Scientist: The target is the polyhydroxyalkanoic acid system protein from Betaproteobacteria, and the binder is a nanobody, numbered here sequentially along its chain.
Target sequence: MFRNLRRTRCKPGGTVSHISIKRPHHTTQTEARKVADKVAAKLGKDYDLRSEWEGEVLSFTRSGVNGTLTVTAKELQIDIKLGLLMAAFKGPIQGAIENNLEQLIKPAVATKKPAAKARK
Starting nanobody: QVQLQESGGGLVQAGGSLRLSCAASERLSSKASFGWFRQGPGKEREFAAAILWSGGSTYYADSVKGRFTISRDNDKNTVYLQMNSLKPDDTAVYYCAAEDYGSNDEGDVENQEIYWGQGTQVTVSS

Co-folded model of the target and the binder:
């Protein structure tokens, strides 16, 4: 038994980046769920994330990525954790999510609002 | 314990090519992803390229996309970085990294084991 040859373990906080987005929606929960599906499709295409609904929670997974999108009657809550290698894509992933959430910010009366800003 | 060893660095003229290798001292689990990071003089270490175990997907920093190619040879337990059209701004110490989930769930990003190599110097002269 050689304790000097154990595997190195990851330290908390040094290897995980986090995306957290909270957006109200002024649509039906059914329409908000459709937007969540579009987010999932975009992330699946660009980052090969697998997604699955369980109740109001849409889960995203791949090696180095774990996240959820929760749809309630009034808002969308997105939380994604990124490992060492995928942390470099925090900005682009967040931008892709925010671009797809634009549909929920524009009720019919507000379609003349300025274009969405990328957040970083 | 897993050790990563880089090789293939050196001095090259702008426009030239180099191929870096990263060999693991023992086999990582089937759930191991690899990446290359680099640190230029006076700069922070930055991501360059990754190859993920799930699906074999590759990802590149914008600064190297189209010029660098990451690949792996599972039989040799080795990862490569082919660097073409090198520029002086590519001068850096290049580090190989591995992200190994072992038997853990691939989405358990907080419990992966991370390994780093010692680095290999790449110097691009004009």
């Amino acid at each position: 038994m050689f304790r000097n040859l154990r595997r190195t373990r990851c330290k908390p906080g040094g290897t995980v980046s986090h995306i957290s987005i909270k957006r109200p929606h002024h649509t039906t929960q059914t329409e908000a769920r459709k937007v969540a599906d579009k987010v999932a499709a975009k992330l699946g295409k660009d980052y090969d994330l697998r997604s699955e609904w369980e109740g109001e929670v849409l889960s995203f997974t791949r090696s180095g990525v774990n996240g959820t999108l929760t749809v309630t009657a009034k808002e969308l809550q997105i939380d994604i954790k990124l490992g060492l290698l995928m942390a470099a894509f925090k900005g682009p992933i967040q931008g892709a999510i925010e671009n797809n959430l634009e549909q929920l910010i524009k009720p019919a009366v507000a379609t003349k609002k300025p274009a969405a800003k990328a957040r970083k | 314990q897993v050790q990563l060893q880089e090789s293939g660095g050196g001095l090259v003229q702008a426009g030239g090519s180099l191929r870096l290798s990263c060999a693991a001292s023992e086999r990582l689990s089937s759930k191991a992803s690899f990446g290359w990071f680099r640190q230029g003089p006076g700069k922070e270490r930055e991501f360059a390229a990754a190859i993920l175990w799930s699906g074999g997907s590759t990802y590149y920093a914008d600064s190297v996309k189209g010029r660098f190619t990451i690949s792996r040879d599972n039989d040799k337990n080795t990862v490569y970085l082919q660097m073409n059209s090198l520029k002086p701004d590519d001068t850096a110490v290049y580090y190989c990294a591995a992200e190994d989930y072992g038997s853990n769930d691939e989405g358990d990003v907080e419990n992966q084991e991370i390994y780093w190599g010692q680095g290999t110097q790449v110097t691009v002269s004009s």
Everything we discuss, structures and outcomes alike, is computed; no assay has measured any of it. The first trial is E113F, in CDR3. How does it fare?

Colleague: Predicted affinity stays about the same, so the starting design remains the current lead. Glu113 forms a salt bridge with the target's Arg9. Phe113 gives that up and rests against Cys10 and Pro12 instead. Perhaps the new nonpolar contact roughly repays the lost charge pair, though the modelled pose also shifts.

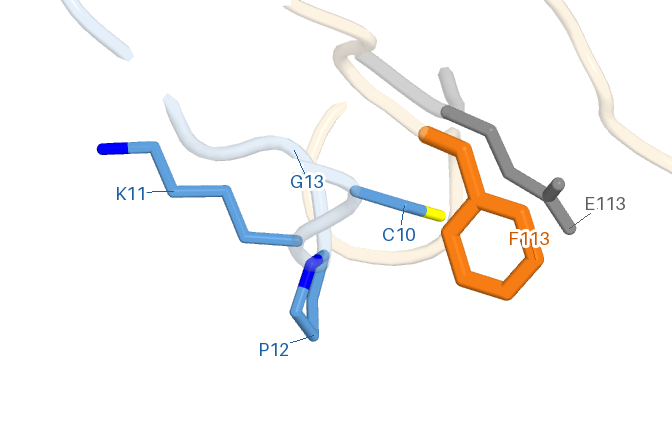
Close-up of E113F, with the old side chain in gray, the new one in orange and target residues Cys10, Lys11, Pro12 and Gly13 in blue. In every panel, a dashed line is a polar contact in that particular model; the text goes by what most predictions agree on, which may be fewer bonds.

Scientist: Next is S33R in CDR1, where the small Ser33 lies near the target's Ser63 and Leu85 with little real contact.

Colleague: This one is predicted to bind worse, and it is not kept. Arg33 does gain contacts: its side chain hydrogen-bonds to the backbone of Ser63 and lies along Ser63 and Met86. But it also brings a positive charge close to the target's Arg62, and that repulsion is a likely cost. Binder residues Leu52 and Trp53 lose contacts with Arg62 and Ser63 as well.

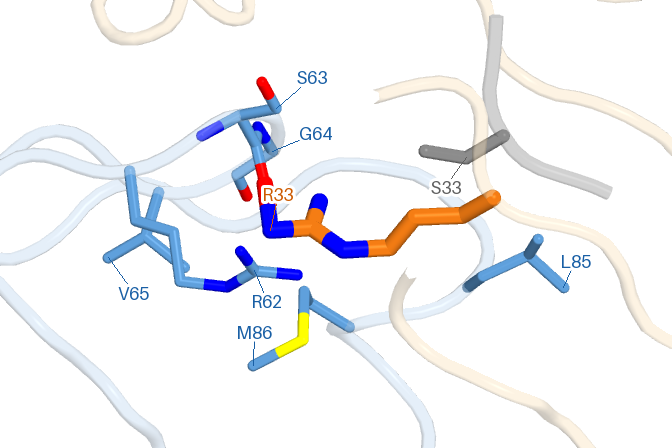
Close-up of S33R with target residues Arg62, Ser63, Gly64, Val65, Leu85 and Met86.

Scientist: The third trial pairs two CDR2 replacements, S54L and Y59H. What does Tyr59 do beforehand?

Colleague: A lot, and the pair is expected to be a weaker binder, so the lead stands. Tyr59 hydrogen-bonds to Arg62 and to the backbone of Tyr47, and sits against Tyr47, Met86 and Phe89. His59 keeps only Phe89. Leu54 finds no lasting partner on the target. The smaller, more polar ring probably fills this site less well, but the two changes are not separated.

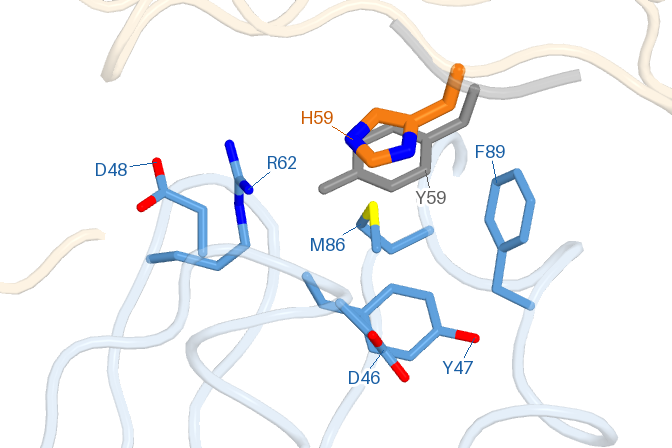
Close-up of Y59H with target residues Asp46, Tyr47, Asp48, Arg62, Met86 and Phe89.

Scientist: Then E99T in CDR3. Glu99 touches Leu84 and Leu85, and its side chain hydrogen-bonds to the backbone of Leu84.

Colleague: No real change is predicted, and Glu99 stays in the lead. Thr99 loses the hydrogen bond but still lies against both leucines. Keeping that contact may be enough to hold the prediction level.

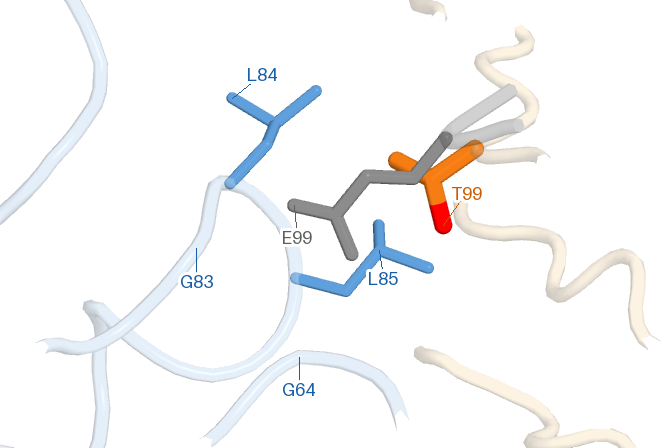
Close-up of E99T with target residues Gly64, Gly83, Leu84 and Leu85.

Scientist: What about S33Q together with L52M? Leu52, in CDR2, rests on Arg62.

Colleague: The pair is expected to hurt binding, and neither replacement is carried forward. Gln33 gains a hydrogen bond to Arg62, while Met52 makes only slight contact with that same residue. Elsewhere, Tyr59 loses its hydrogen bond to the Tyr47 backbone and its contact with Met86. Those losses may outweigh the gain, but the trial cannot say which replacement is responsible.

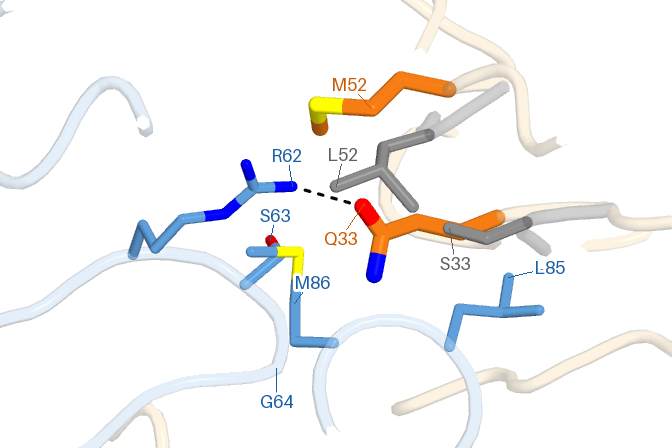
Close-up of L52M and S33Q with target residues Arg62, Ser63, Gly64, Leu85 and Met86.

Scientist: The next trial, S33A, simply removes the hydroxyl at position 33.

Colleague: Predicted affinity decreases, so Ser33 stays. Ala33 makes a firmer contact with Leu85, yet the pose shifts: Phe47 leaves Phe89, Ala50 leaves Leu85, and Trp53 loses its hydrogen bond to Ser63. Ala33 cannot hydrogen-bond through its side chain, but Ser33 has no such bond in the lead, so the local contacts don't explain the drop.

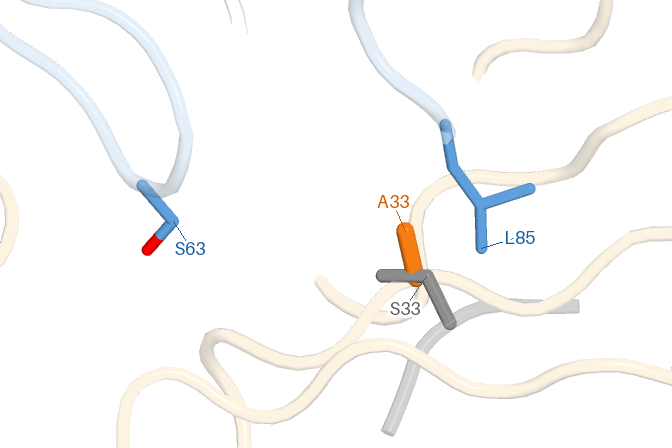
Close-up of S33A with target residues Ser63 and Leu85.

Scientist: Now A50L in CDR2 with E106D in CDR3. Ala50 touches Leu85; Glu106 has a salt bridge with Arg50 of the target and also lies against Arg62.

Colleague: This pair is predicted to bind much worse, and the lead is unchanged. Leu50 still meets Leu85, but Asp106 has no steady partner. Its side chain carries the same charge on a shorter reach, which may be why the salt bridge disappears. The larger Leu50 could contribute too; the trial doesn't isolate either.

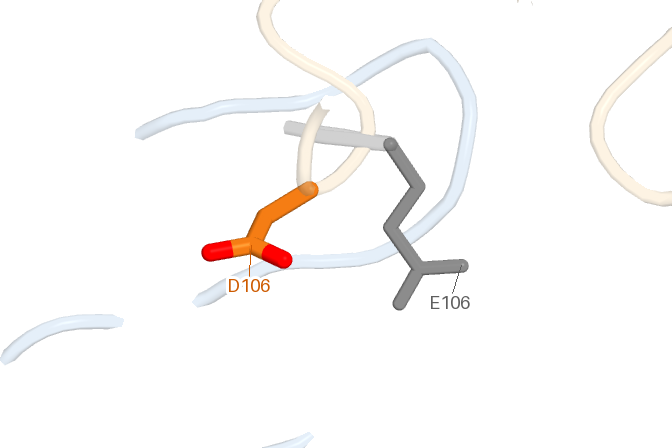
Close-up of E106D, where no target residue is close enough to be drawn.

Scientist: F34H and G35Q come next, neighbors in CDR1 that both lie near Leu85 without much contact.

Colleague: The model expects a much weaker binder, and both are dropped. Gln35 now presses on Leu85, while His34 touches nothing steadily. The pose moves, and Phe37 and Ala50 lose contacts with Leu84 and Leu85. Two larger or more polar side chains probably suit this greasy patch poorly, though their effects can't be split.

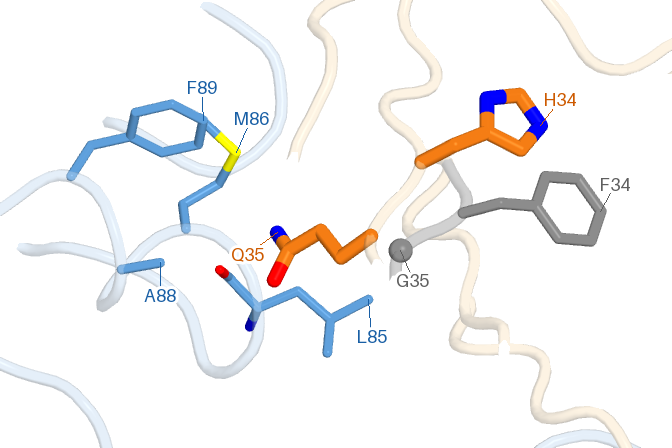
Close-up of G35Q and F34H with target residues Leu85, Met86, Ala88 and Phe89.

Scientist: E113F returns, this time with Q112A beside it. Gln112 has only passing contact with Thr15, Gly83 and Leu84.

Colleague: Together they are predicted to bind better, and both replacements enter the new current lead. Phe113 again trades the Arg9 salt bridge for Cys10 and Pro12, and residue 112 now pairs backbone to backbone with Gly13. E113F alone made no clear difference, so the gain seems to need Q112A, either by itself or in combination; Q112A has no trial of its own.

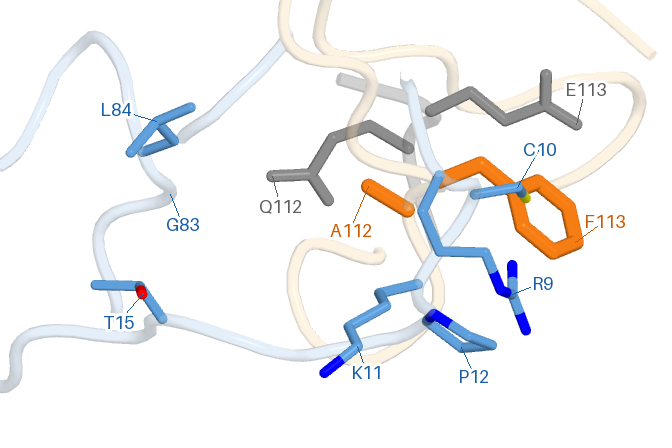
Close-up of Q112A and E113F with target residues Arg9, Cys10, Lys11, Pro12, Thr15, Gly83 and Leu84.

Scientist: With that lead, E99M revisits position 99. Glu99 now touches Gly83 and Leu85 and still hydrogen-bonds to the Leu84 backbone.

Colleague: Met99 is expected to hurt badly, so Glu99 remains. The model settles on no pose it can trust, which leaves no new contacts to compare. Losing the hydrogen bond can't be the whole story, since E99T lost it at no clear cost, albeit in the earlier lead.

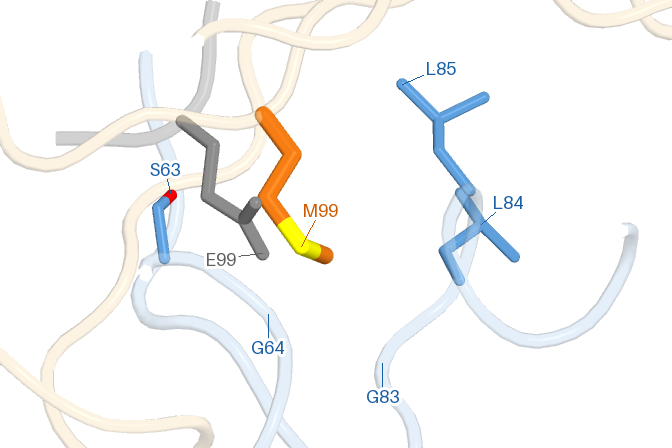
Close-up of E99M with target residues Ser63, Gly64, Gly83, Leu84 and Leu85.

Scientist: S57A in CDR2 and N111D in CDR3 are tried together. Neither original residue does much: Ser57 is near Asp48 and Arg62, Asn111 near Gly13.

Colleague: Even so, the pair is predicted to bind worse and is set aside. Ala57 stays only loosely near Arg62, and Asp111 has no steady contact. Losses appear elsewhere, including the Trp53 hydrogen bond to Ser63 and the Tyr59 contact with Tyr47. Nothing at the two changed positions accounts for the result.

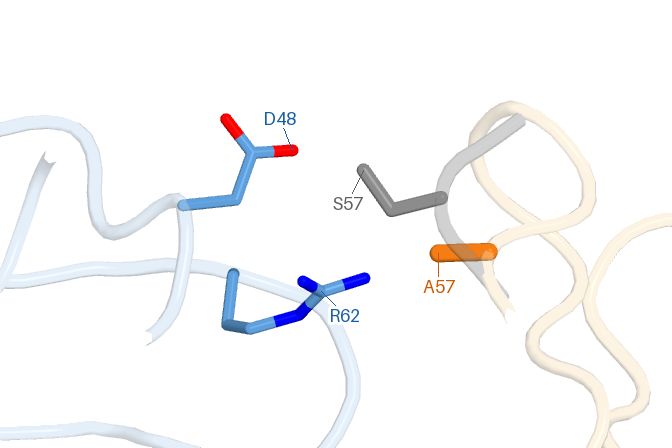
Close-up of S57A with target residues Asp48 and Arg62.

Scientist: E110R and Y115K both put positive charge into CDR3. What was there before?

Colleague: Glu110 makes a salt bridge with the target's Lys81, and Tyr115 rests on Cys10. The double replacement is a weaker binder by prediction, and the lead holds. Arg110 loses the salt bridge, as expected when a positive charge replaces a negative one near a lysine, and Lys115 loses Cys10. The share of each is unknown.

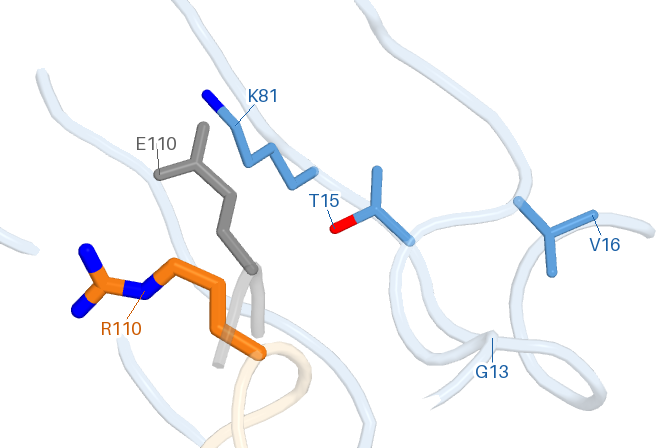
Close-up of E110R with target residues Gly13, Thr15, Val16 and Lys81.

Scientist: Position 59 comes up again, now as Y59Q on its own.

Colleague: Predicted affinity increases, and Gln59 joins Ala112 and Phe113 in the current lead. It gives up Tyr59's hydrogen bonds to Arg62 and the Tyr47 backbone, and settles against Ala88, Phe89 and Pro92. The pose shifts, and Lys31 in CDR1 gains a salt bridge with the target's Asp48. That new charge pair may help offset what is lost, but this is only an inference.

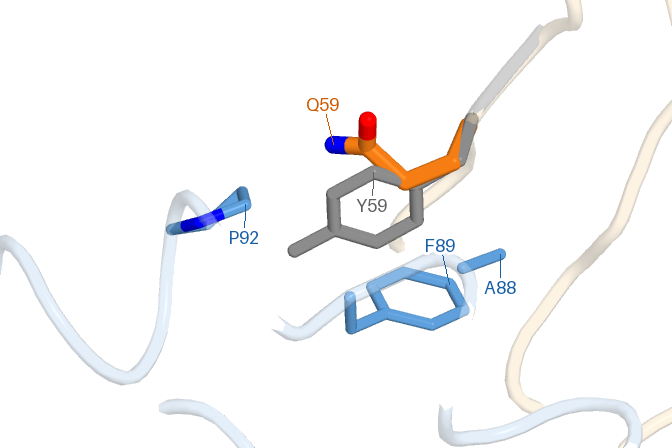
Close-up of Y59Q with target residues Ala88, Phe89 and Pro92.

Scientist: And G35F, which puts a large aromatic ring where Gly35 has none?

Colleague: It is predicted to be far worse, so Gly35 stays. Phe35 gains contact with Leu85, Met86 and Ala88, but the pose shifts and Lys31 loses its salt bridge with Asp48. The ring is probably too bulky to fit here without disturbing its surroundings.

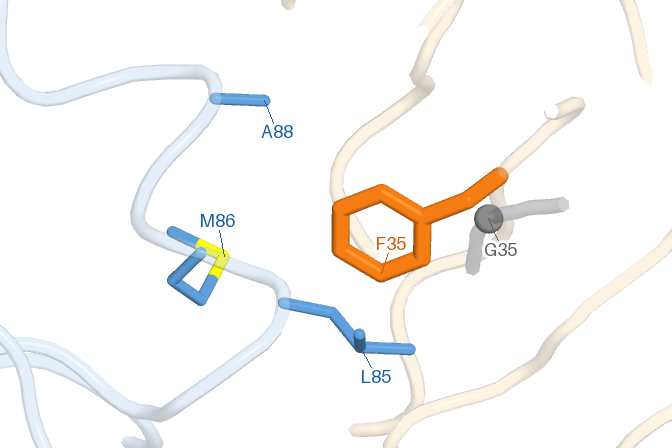
Close-up of G35F with target residues Leu85, Met86 and Ala88.

Scientist: Next, L52R. In the current lead, Leu52 lies among Tyr47, Met86 and Phe89.

Colleague: The replacement is expected to weaken binding greatly and is rejected. Arg52 gains hydrogen bonds to Ser63 and to the backbone of Tyr47, but leaves Met86 and Phe89. Putting a charge in a largely nonpolar pocket is a likely penalty. The Lys31 salt bridge with Asp48 goes too.

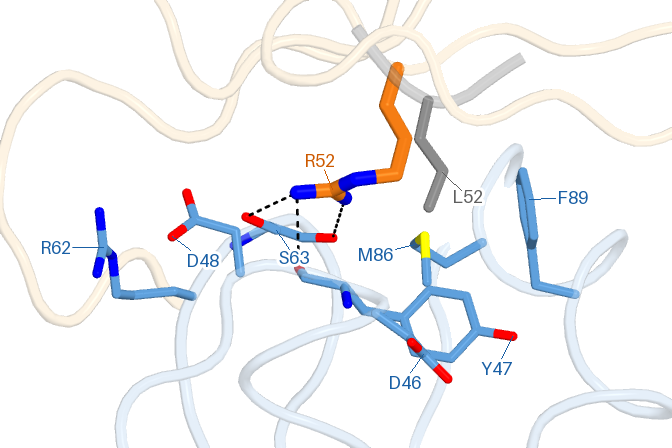
Close-up of L52R with target residues Asp46, Tyr47, Asp48, Arg62, Ser63, Met86 and Phe89.

Scientist: Q59W and F113Q then change two positions that were replaced earlier.

Colleague: The two together are predicted to bind worse, leaving Gln59 and Phe113 in place. Trp59 touches Met86 and Phe89 and hydrogen-bonds to the Leu85 backbone. Gln113, however, holds on to none of Phe113's contacts with Cys10, Lys11 and Pro12, perhaps because a polar side chain suits that spot less. Lys31 also loses Asp48, and the blame can't be divided.

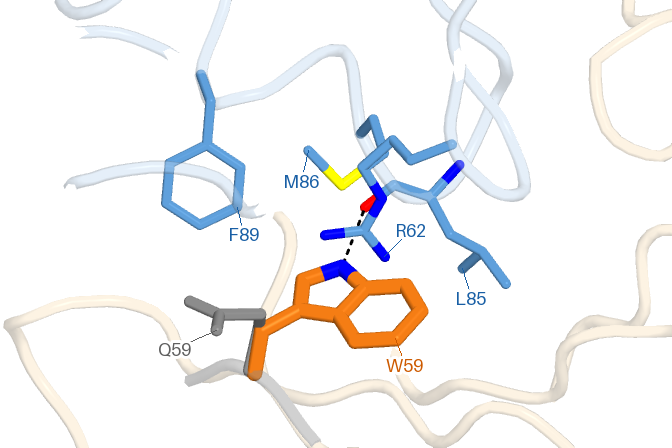
Close-up of Q59W with target residues Arg62, Leu85, Met86 and Phe89.

Scientist: The next pair is A50F and Y101R. Tyr101, in CDR3, lies against Arg62 and Ser63 and hydrogen-bonds to the Ser63 backbone.

Colleague: Binding is predicted to be much worse, and neither is kept. Phe50 gains broad contact with Leu85, Met86, Ala88 and Phe89, so extra contact does not guarantee a gain. Arg101 keeps only a hydrogen bond from its own backbone to Ser63. Its positive charge near Arg62 may be unfavorable, but the trial doesn't isolate it.

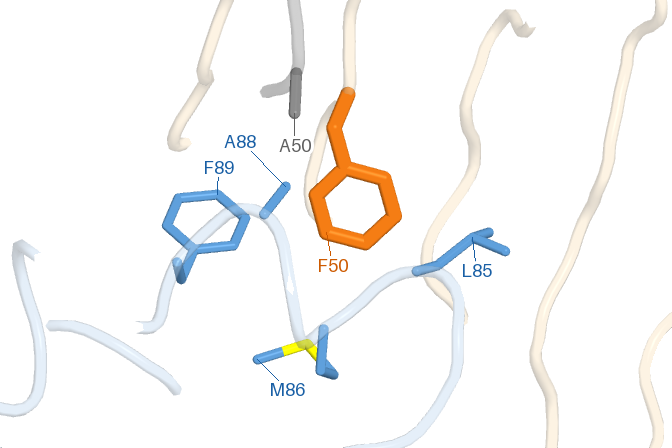
Close-up of A50F with target residues Leu85, Met86, Ala88 and Phe89.

Scientist: Which design is the overall best, then?

Colleague: The one carrying Q112A, E113F and Y59Q, which is predicted to bind far better than the start.
Final nanobody: QVQLQESGGGLVQAGGSLRLSCAASERLSSKASFGWFRQGPGKEREFAAAILWSGGSTQYADSVKGRFTISRDNDKNTVYLQMNSLKPDDTAVYYCAAEDYGSNDEGDVENAFIYWGQGTQVTVSS

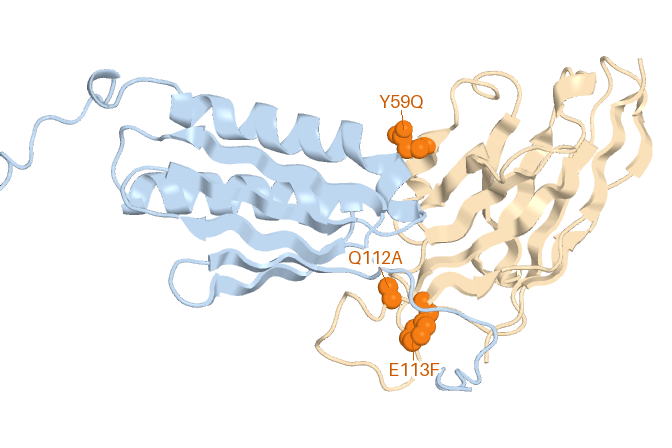
The whole final complex, with the target in pale blue, the binder in pale orange and the side chains that differ from the start as orange spheres.

Scientist: What does this target want from a binder?

Colleague: The predictions favor a nonpolar center with well-placed polar contacts around it. Leu52 sits against Tyr47, Met86 and Phe89, where arginine looks very costly. Phe37 and Trp116 cover Leu84. Small residues are favored at 35 and 50: Phe35 alone is far worse, and larger residues at 50 fail too, though only in pairs. Ser33 is best left alone, as alanine and arginine each do worse.

At 59, glutamine is favored over tyrosine; histidine and tryptophan appear only in losing pairs. Phe113 suits Cys10, Lys11 and Pro12, but its benefit shows only alongside Ala112. At 99, glutamate or threonine seems tolerable and methionine does not.

For charge, Lys31 pairs with Asp48, and a negative residue at 110 suits Lys81. The predictions advise against adding positive charge near Arg62 or Lys81, and against crowding the nonpolar center just to gain contacts.